Engineer: The target is an antitoxin SocA-like Panacea domain-containing protein from Pseudomonadota: MFSEHKVSQMAGYFLSLCEGNSMPHLKLMKLLYLADRKSLDEYGFPISGDSVVAMPHGPVLSMTLDFINGAAKSSSGGWESWISDRSNHRVSLRSSSHTRGDFDELSDIDIDILDEIWIQFKDMGRWDIRDYTHDNCPEWEDPKGSSMPIPFRKIFEALGKSRQEAVALEARIEDEVAIEGVFARL

The starting minibinder is: MKEYAAQLTDDMTTEEKIDILDKILFEAEALGEKSIARQVKYIVNKFDQGDEEAALKALRKLIKKLQ

In silico complex, binder last:
């Protein structure tokens, strides 16, 4: 299930690691996608719970893109509490000082994944990381000027799962979200 | 690409320059102009790294090439 609060804190965490707490929004989107992709690889589910679409400049998190573009209304403690409005193709962290405890929607496993993604990609420019996703994410196909969904089973296949395994892992994600939703209502 | 290159001036902000460079990149990729595309990516990367001197030197070469 998509969590605005989790993805807001994922974004805030990456920005807190930047000099000046700011980065190009294209780079932030790729870091967020690659973090979810790594979580799918290692643990079988995305951190953010977002869905994925292929766009001409690579894969993106669908609901998260609407927040980056200012097209979605933020909830209390969500995107607008953490992330500034987009300016000059960049986004910024609203608060300049954070401790680990401030990221209370992120588990220690989530943080480990974000750290690994940061170490790998921190020195890539916005177009270098875009090219990385074009070249290294076989789940992405050029949508020729529009967008196309990327189902989780295609991501699992790109990560080396058989079609049969990928379908089963996709179904587990759907089941886990439904189970979590039932318990969260208590 | 020549039209976009003509819009670039030294007194623009870095982000204004990148905005135009992104348009040149899109056209270069659509036309299969790999050398121009690589030059644009180099320039943007140098701006992102804070190496303004290298970025501007490469930008001036690109503008001259596209005239």
């Amino acid at each position: 299930m998509f969590s605005e609060h989790k993805v807001s804190q994922m974004a805030g965490y990456f920005l807190s690691l930047c000099e000046g707490n700011s980065m190009p929004h294209l780079k932030l989107m790729k870091l967020l996608y690659l973090a979810d992709r790594k979580s799918l690889d290692e643990y079988g589910f995305p951190i953010s719970g977002d869905s994925v679409v292929a766009m001409p400049h690579g894969p993106v998190l669908s609901m998260t893109l609407d927040f980056i573009n200012g097209a979605a209304k933020s909830s209390s403690g969500g995107w607008e509490s953490w992330i500034s409005d987009r300016s000059n193709h960049r986004v910024s962290l609203r608060s300049s000082s954070h401790t680990r405890g401030d990221f209370d929607e992120l588990s220690d496993i989530d943080i480990d994944i974000l750290d690994e993604i940061w170490i790998q990609f921190k020195d890539m420019g916005r177009w270098d990381i875009r090219d990385y996703t074009h070249d290294n994410c076989p789940e992405w196909e050029d949508p020729k000027g529009s967008s196309m969904p990327i189902p989780f089973r295609k991501i699992f296949e790109a990560l080396g799962k058989s079609r049969q395994e990928a379908v089963a892992l996709e179904a587990r994600i759907e089941d886990e979200v439904a189970i979590e939703g039932v318990f969260a209502r208590l | 690409m020549k039209e976009y290159a003509a819009q670039l001036t030294d007194d623009m902000t870095t982000e204004e320059k990148i905005d135009i460079l992104d348009k040149i990149l899109f056209e270069a990729e659509a036309l299969g102009e790999k050398s121009i595309a690589r030059q644009v990516k180099y320039i943007v990367n140098k701006f992102d790294q804070g190496d303004e001197e290298a970025a501007l030197k490469a930008l001036r070469k690109l503008i001259k090439k596209l005239q």

All structures and binding outcomes here are computed predictions, not lab measurements.

Give me a call on the first trial, L to Y at binder position 25 in helix 2 and V to F at 44 in helix 3: keep or cut?

Analyst: Neither has known contacts, since the starting binder cannot be placed reliably. Cut; predicted binding worsens, and placement stays uncertain.

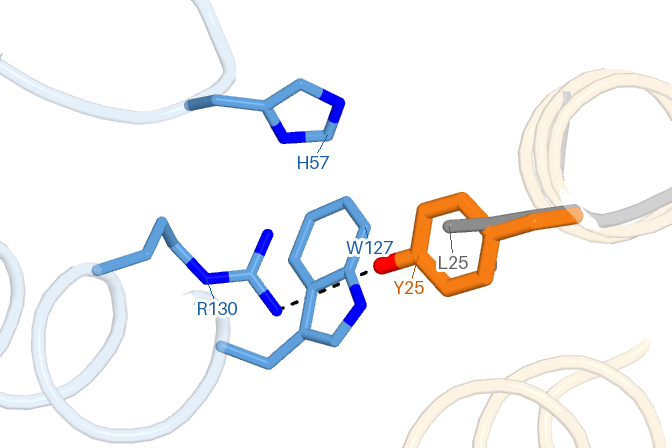
L to Y at 25 near target H57, W127 and R130, with the old binder overlaid on the new pose (old side chain gray, new orange, target blue). These views use one predicted model apiece and draw its polar contacts as dashes; the text counts only contacts that most of the models share.

Engineer: Do L to V at 25 and D to P at 48, in helix 3, strengthen binding?

Analyst: No, predicted binding weakens, again without a dependable pose. Proline can disrupt a helix, but its effect isn't isolated.

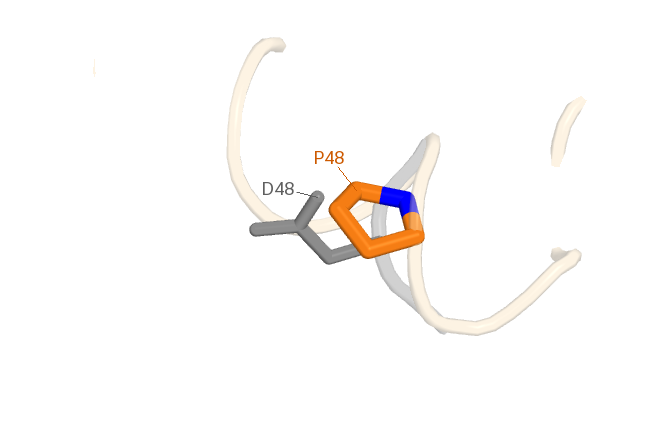
D to P at 48, with the old binder overlaid on the new pose.

Engineer: What happens with D to A at 48 alone?

Analyst: Modelled binding gets weaker. Losing the acid may matter, though there are no trustworthy contacts to explain it.

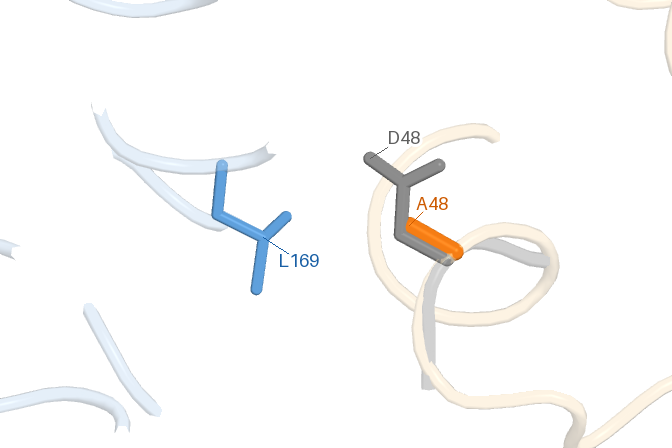
D to A at 48 near target L169, with the old binder overlaid on the new pose.

Engineer: Does E to S at 15, in helix 2, leave binding intact?

Analyst: Yes, predicted binding is essentially untouched and the pose unresolved. The starting sequence remains the working design.

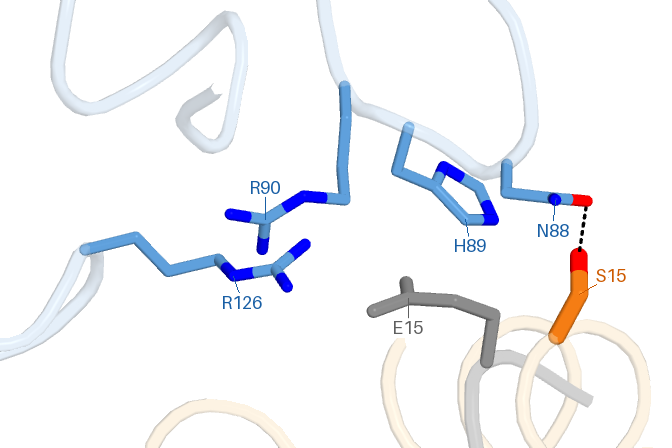
E to S at 15 near target N88, H89, R90 and R126.

Engineer: Your call on M to Q at loop position 12 and I to E at 18 in helix 2, both without known partners?

Analyst: Keep both; predicted binding improves greatly, and a defined pose emerges. E18 forms a salt bridge with target R126, while Q12 makes no lasting contact. The charge pair plausibly anchors helix 2, though neither change is tried alone.

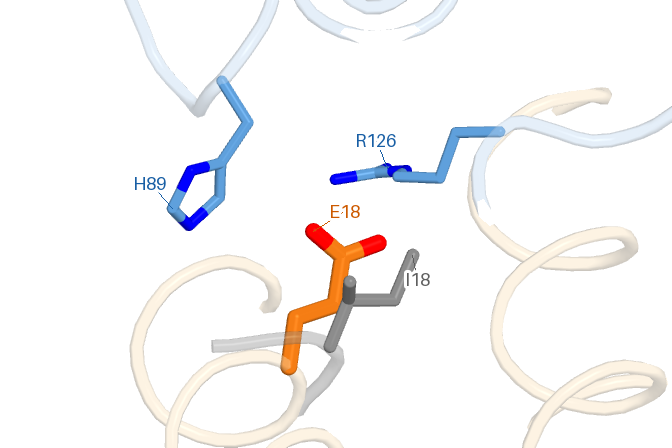
I to E at 18 near target H89 and R126.

Engineer: E15 now rests against target N88 and H89, while L31 and L66 have no regular partners. Do E to S at 15, L to Q at 31 and L to V at 66 strengthen binding?

Analyst: No, predicted binding is far weaker and the pose becomes unreliable. The leucines may support the binder's fold, but the contacts don't settle it.

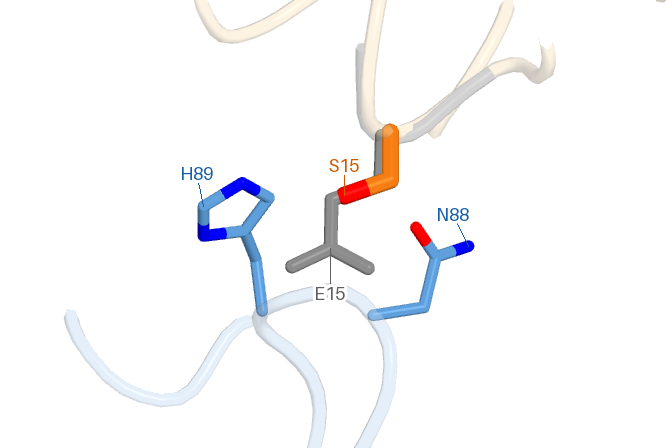
E to S at 15 near target N88 and H89, overlaid on the earlier pose.

Engineer: D22, in helix 2, hydrogen-bonds to and lies against target W127. What happens with D to T at 22?

Analyst: Predicted binding improves, so this becomes the working design. T22 only grazes W127, but binder N45 now lies against target G125 and hydrogen-bonds to the backbone of D123 and G125. Binder E15 loses touch with target H89, and binder V44 with target R126. Removing a charge beside the indole may let the helices settle better.

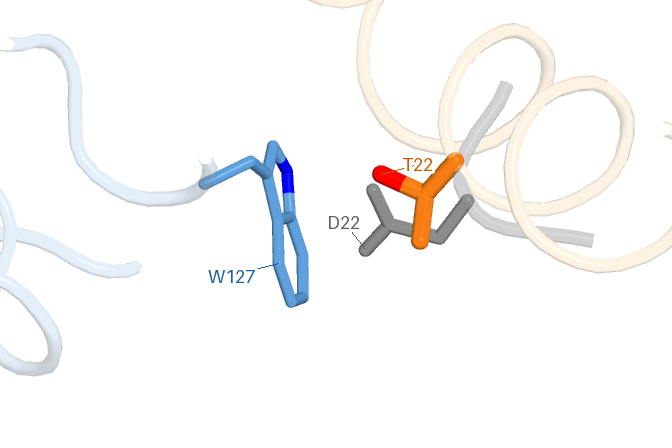
D to T at 22 beside target W127.

Engineer: K41, in helix 3, packs against target W127 and pairs with D131. Does K to F at 41 leave binding intact?

Analyst: No, it severely impairs modelled binding, leaving no clear pose. Lysine probably suits this spot by offering both a hydrocarbon stem for the ring and a charge for the acid. Phenylalanine is bulkier and uncharged.

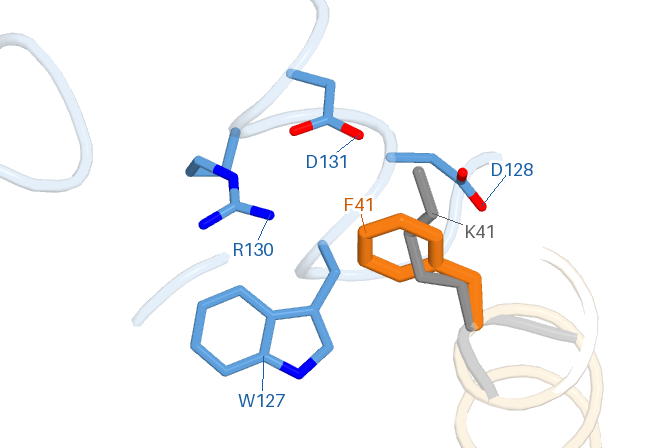
K to F at 41 near target W127, D128, R130 and D131, overlaid on the earlier pose.

Engineer: E18 pairs with target R126. E29, also in helix 2, pairs with target R130 but sits near the like-charged D131. Keep or cut E to T at 18 with E to Y at 29?

Analyst: Cut; predicted binding worsens. T18 hardly reaches R126, and Y29 hydrogen-bonds to D131. Binder K41 gains target D128 and T22 packs against W127, while N45 loses its bond to G125. Giving up the arginine salt bridges likely outweighs the gains.

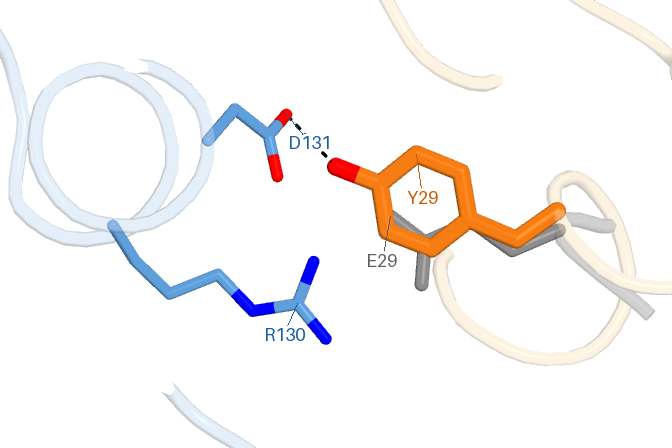
E to Y at 29 near target R130 and D131.

Engineer: In helix 2, D19 hydrogen-bonds to target H89, T22 brushes W127, and F26 lies against H57 and W127. Do D to S at 19, T to V at 22 and F to W at 26 strengthen binding?

Analyst: No, predicted binding falls sharply. V22 packs against W127 and W26 keeps both partners, but S19 lets go of H89. Binder N45 trades target D123 and G125 for D128. The lost polar contacts may be responsible.

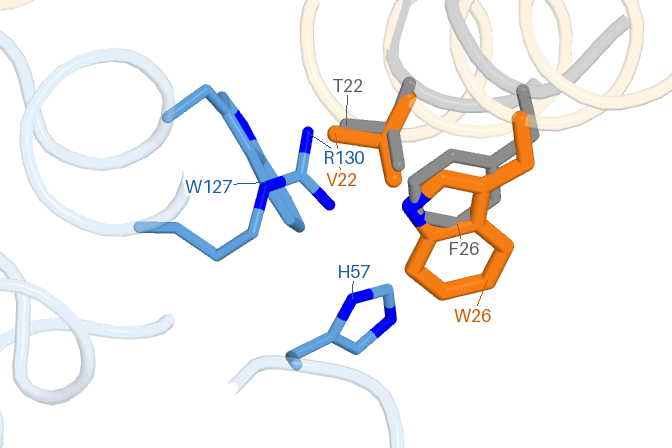
F to W at 26 and T to V at 22 near target H57, W127 and R130.

Engineer: D19 holds target H89, K41 holds W127 and D131, and N45 holds the D123 and G125 backbone. What happens with D to L at 19, K to R at 41 and N to D at 45?

Analyst: Predicted binding gets much weaker, with no credible pose. Leucine's side chain cannot hydrogen-bond, and aspartate lacks asparagine's donor group. Either could matter, as could arginine's bulk.

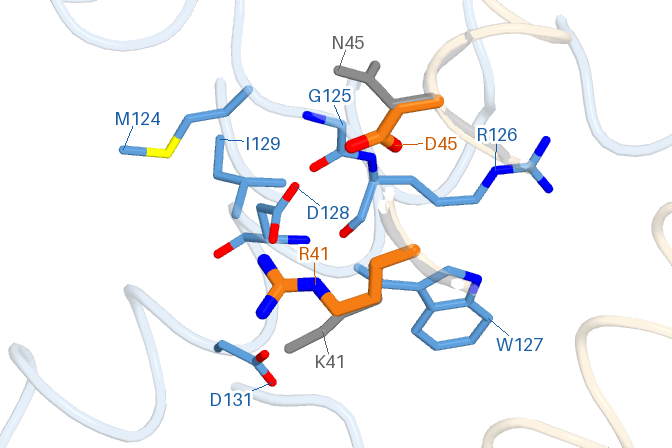
K to R at 41 and N to D at 45 near target residues including G125, W127 and D131, overlaid on the earlier pose.

Engineer: E15 touches target N88, while E27 in helix 2 and D51 in a loop have no steady partners. Do E to S at 15, E to D at 27 and D to E at 51 leave binding intact?

Analyst: Yes, and predicted binding improves, so all three enter the working design. S15 stays against N88 and adds a hydrogen bond; the others remain unengaged. That bond may help, but serine also appears in an unchanged variant and a much weaker one, so credit is uncertain.

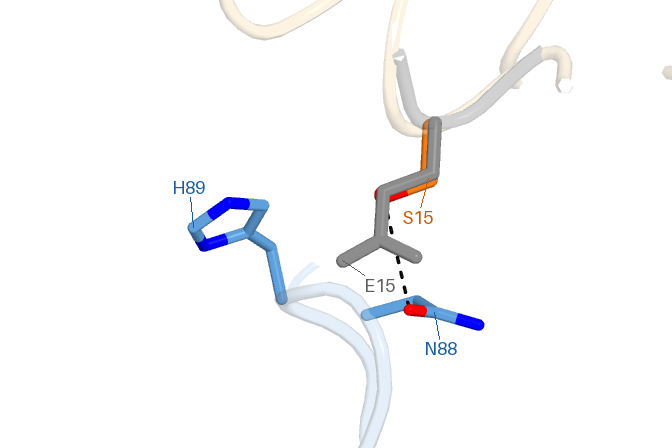
E to S at 15 near target N88 and H89.

Engineer: Loop residue L8 has no regular contact, E18 pairs with target R126, and T22 now rests on W127. Your call on L to I at 8, E to I at 18 and T to D at 22?

Analyst: Cut; predicted binding worsens greatly and placement becomes uncertain. Positions 18 and 22 revert to their starting residues, probably undoing the earlier gains.

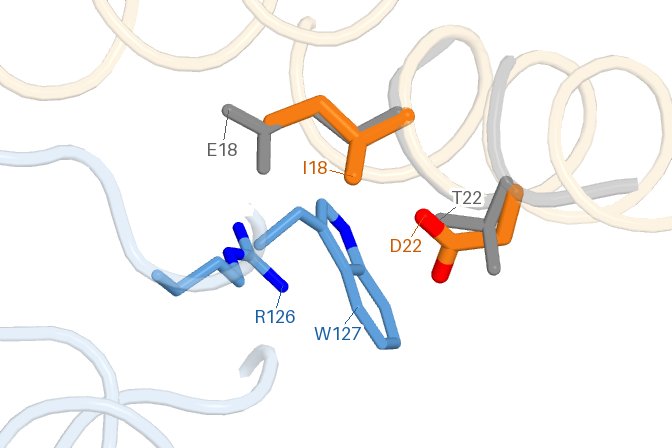
T to D at 22 and E to I at 18 near target R126 and W127, overlaid on the earlier pose.

Engineer: F26 lies against target H57 and W127. D48 touches P24 and pairs with R90 and R126, while Q49 skims D123. Do F to L at 26, D to R at 48 and Q to L at 49 strengthen binding?

Analyst: No, computed binding is far weaker, without a reliable pose. An arginine facing target arginines is a likely cause, though losing the aromatic ring could contribute.

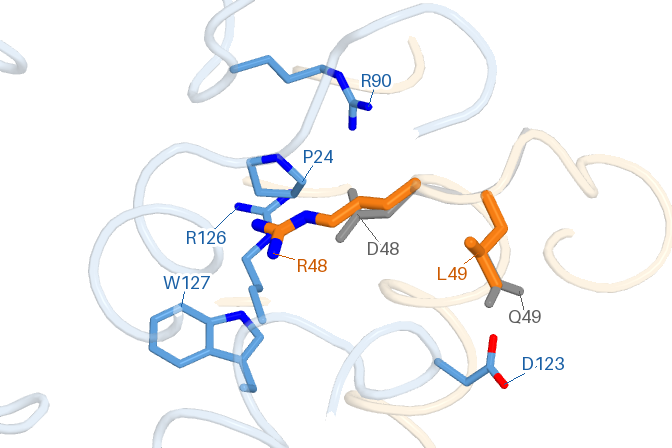
D to R at 48 and Q to L at 49 near target P24, R90, D123, R126 and W127, overlaid on the earlier pose.

Engineer: D19 bonds to target H89, and L25 packs against W127. What happens with D to N at 19 and L to Y at 25?

Analyst: Predicted binding drops steeply. Both contacts survive, Y25 adds a hydrogen bond to target R130, and binder K41 gains D128. However, binder F26, N45 and D48 lose their packing against target W127, G125 and P24, respectively. Tyrosine may crowd the interface, or the charge at 19 may matter.

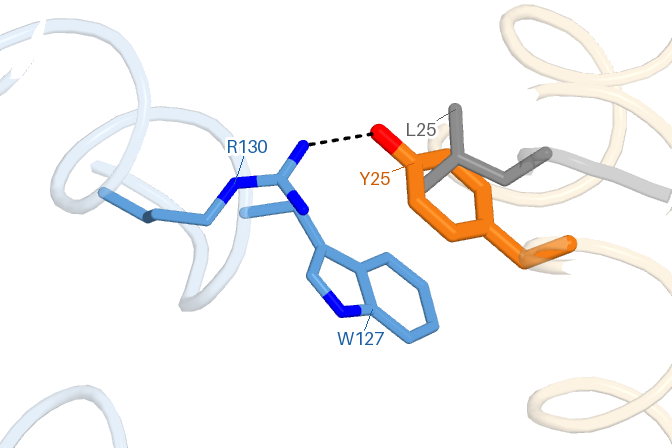
L to Y at 25 near target W127 and R130.

Engineer: R38, in helix 3, has no consistent target contact. Does R to K at 38 leave binding intact?

Analyst: Yes, predicted binding is essentially the same. Lysine keeps the charge and is equally unengaged. The working design keeps arginine.

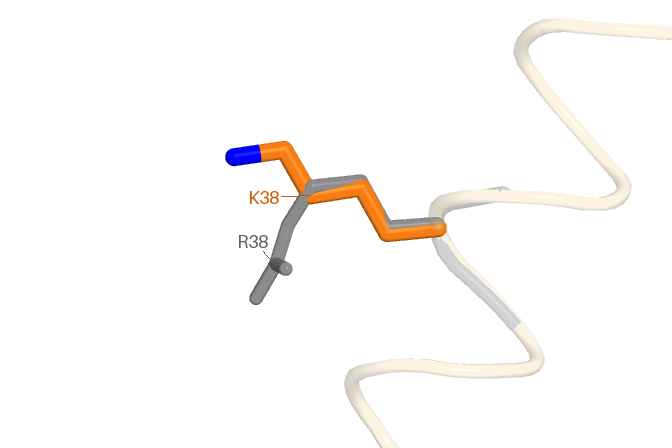
R to K at 38, with no target residue close enough to draw.

Engineer: S15 bonds to target N88, and E18 pairs with R126. Your call on S to D at 15 and E to D at 18?

Analyst: Indifferent; predicted binding is flat, so neither is adopted. D15 touches N88 without the hydrogen bond. D18 keeps the salt bridge and also meets target H89, suggesting that charge matters more than length here.

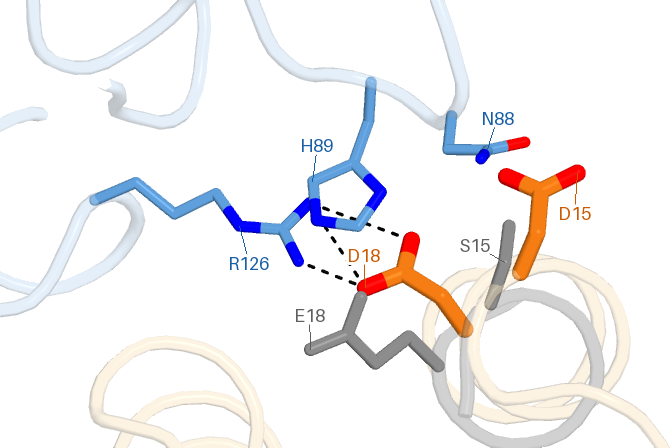
S to D at 15 and E to D at 18 near target N88, H89 and R126.

Engineer: Which design is best overall?

Analyst: The working design, carrying Q12, S15, E18, T22, D27 and E51. It has a confident modelled interface and far better predicted binding than the start: MKEYAAQLTDDQTTSEKEDILTKILFDAEALGEKSIARQVKYIVNKFDQGEEEAALKALRKLIKKLQ

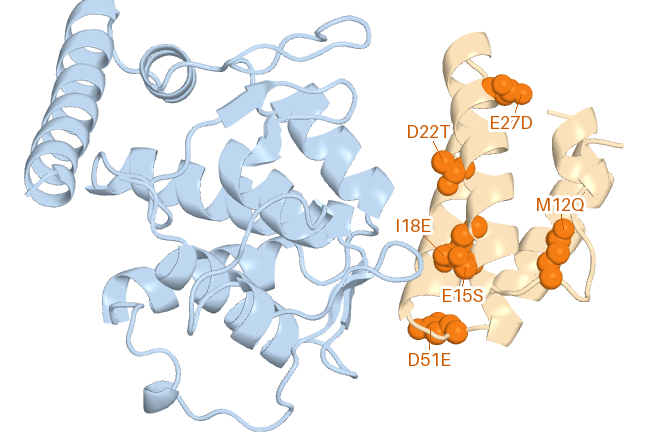
The final complex, with the target pale blue, the binder pale orange and side chains differing from the start as orange spheres.

Engineer: What does this target want from a binder?

Analyst: The predictions favor surrounding target W127 with binder T22, L25, F26, V44 and the stem of K41, with F26 also meeting target H57. Around that patch, they favor matched charges: an acid at 18 for target R126, aspartate at 48 for R90 and R126, glutamate at 29 for R130, and lysine at 41 for D131. Binder S15, D19 and N45 supply hydrogen bonds to target N88, H89 and the D123 backbone, respectively.

They disfavor aspartate at 22 and phenylalanine at 41. Removing or reversing the interface acids, replacing N45 and enlarging the residues at 25 or 26 also look risky, though that evidence comes mostly from combined changes.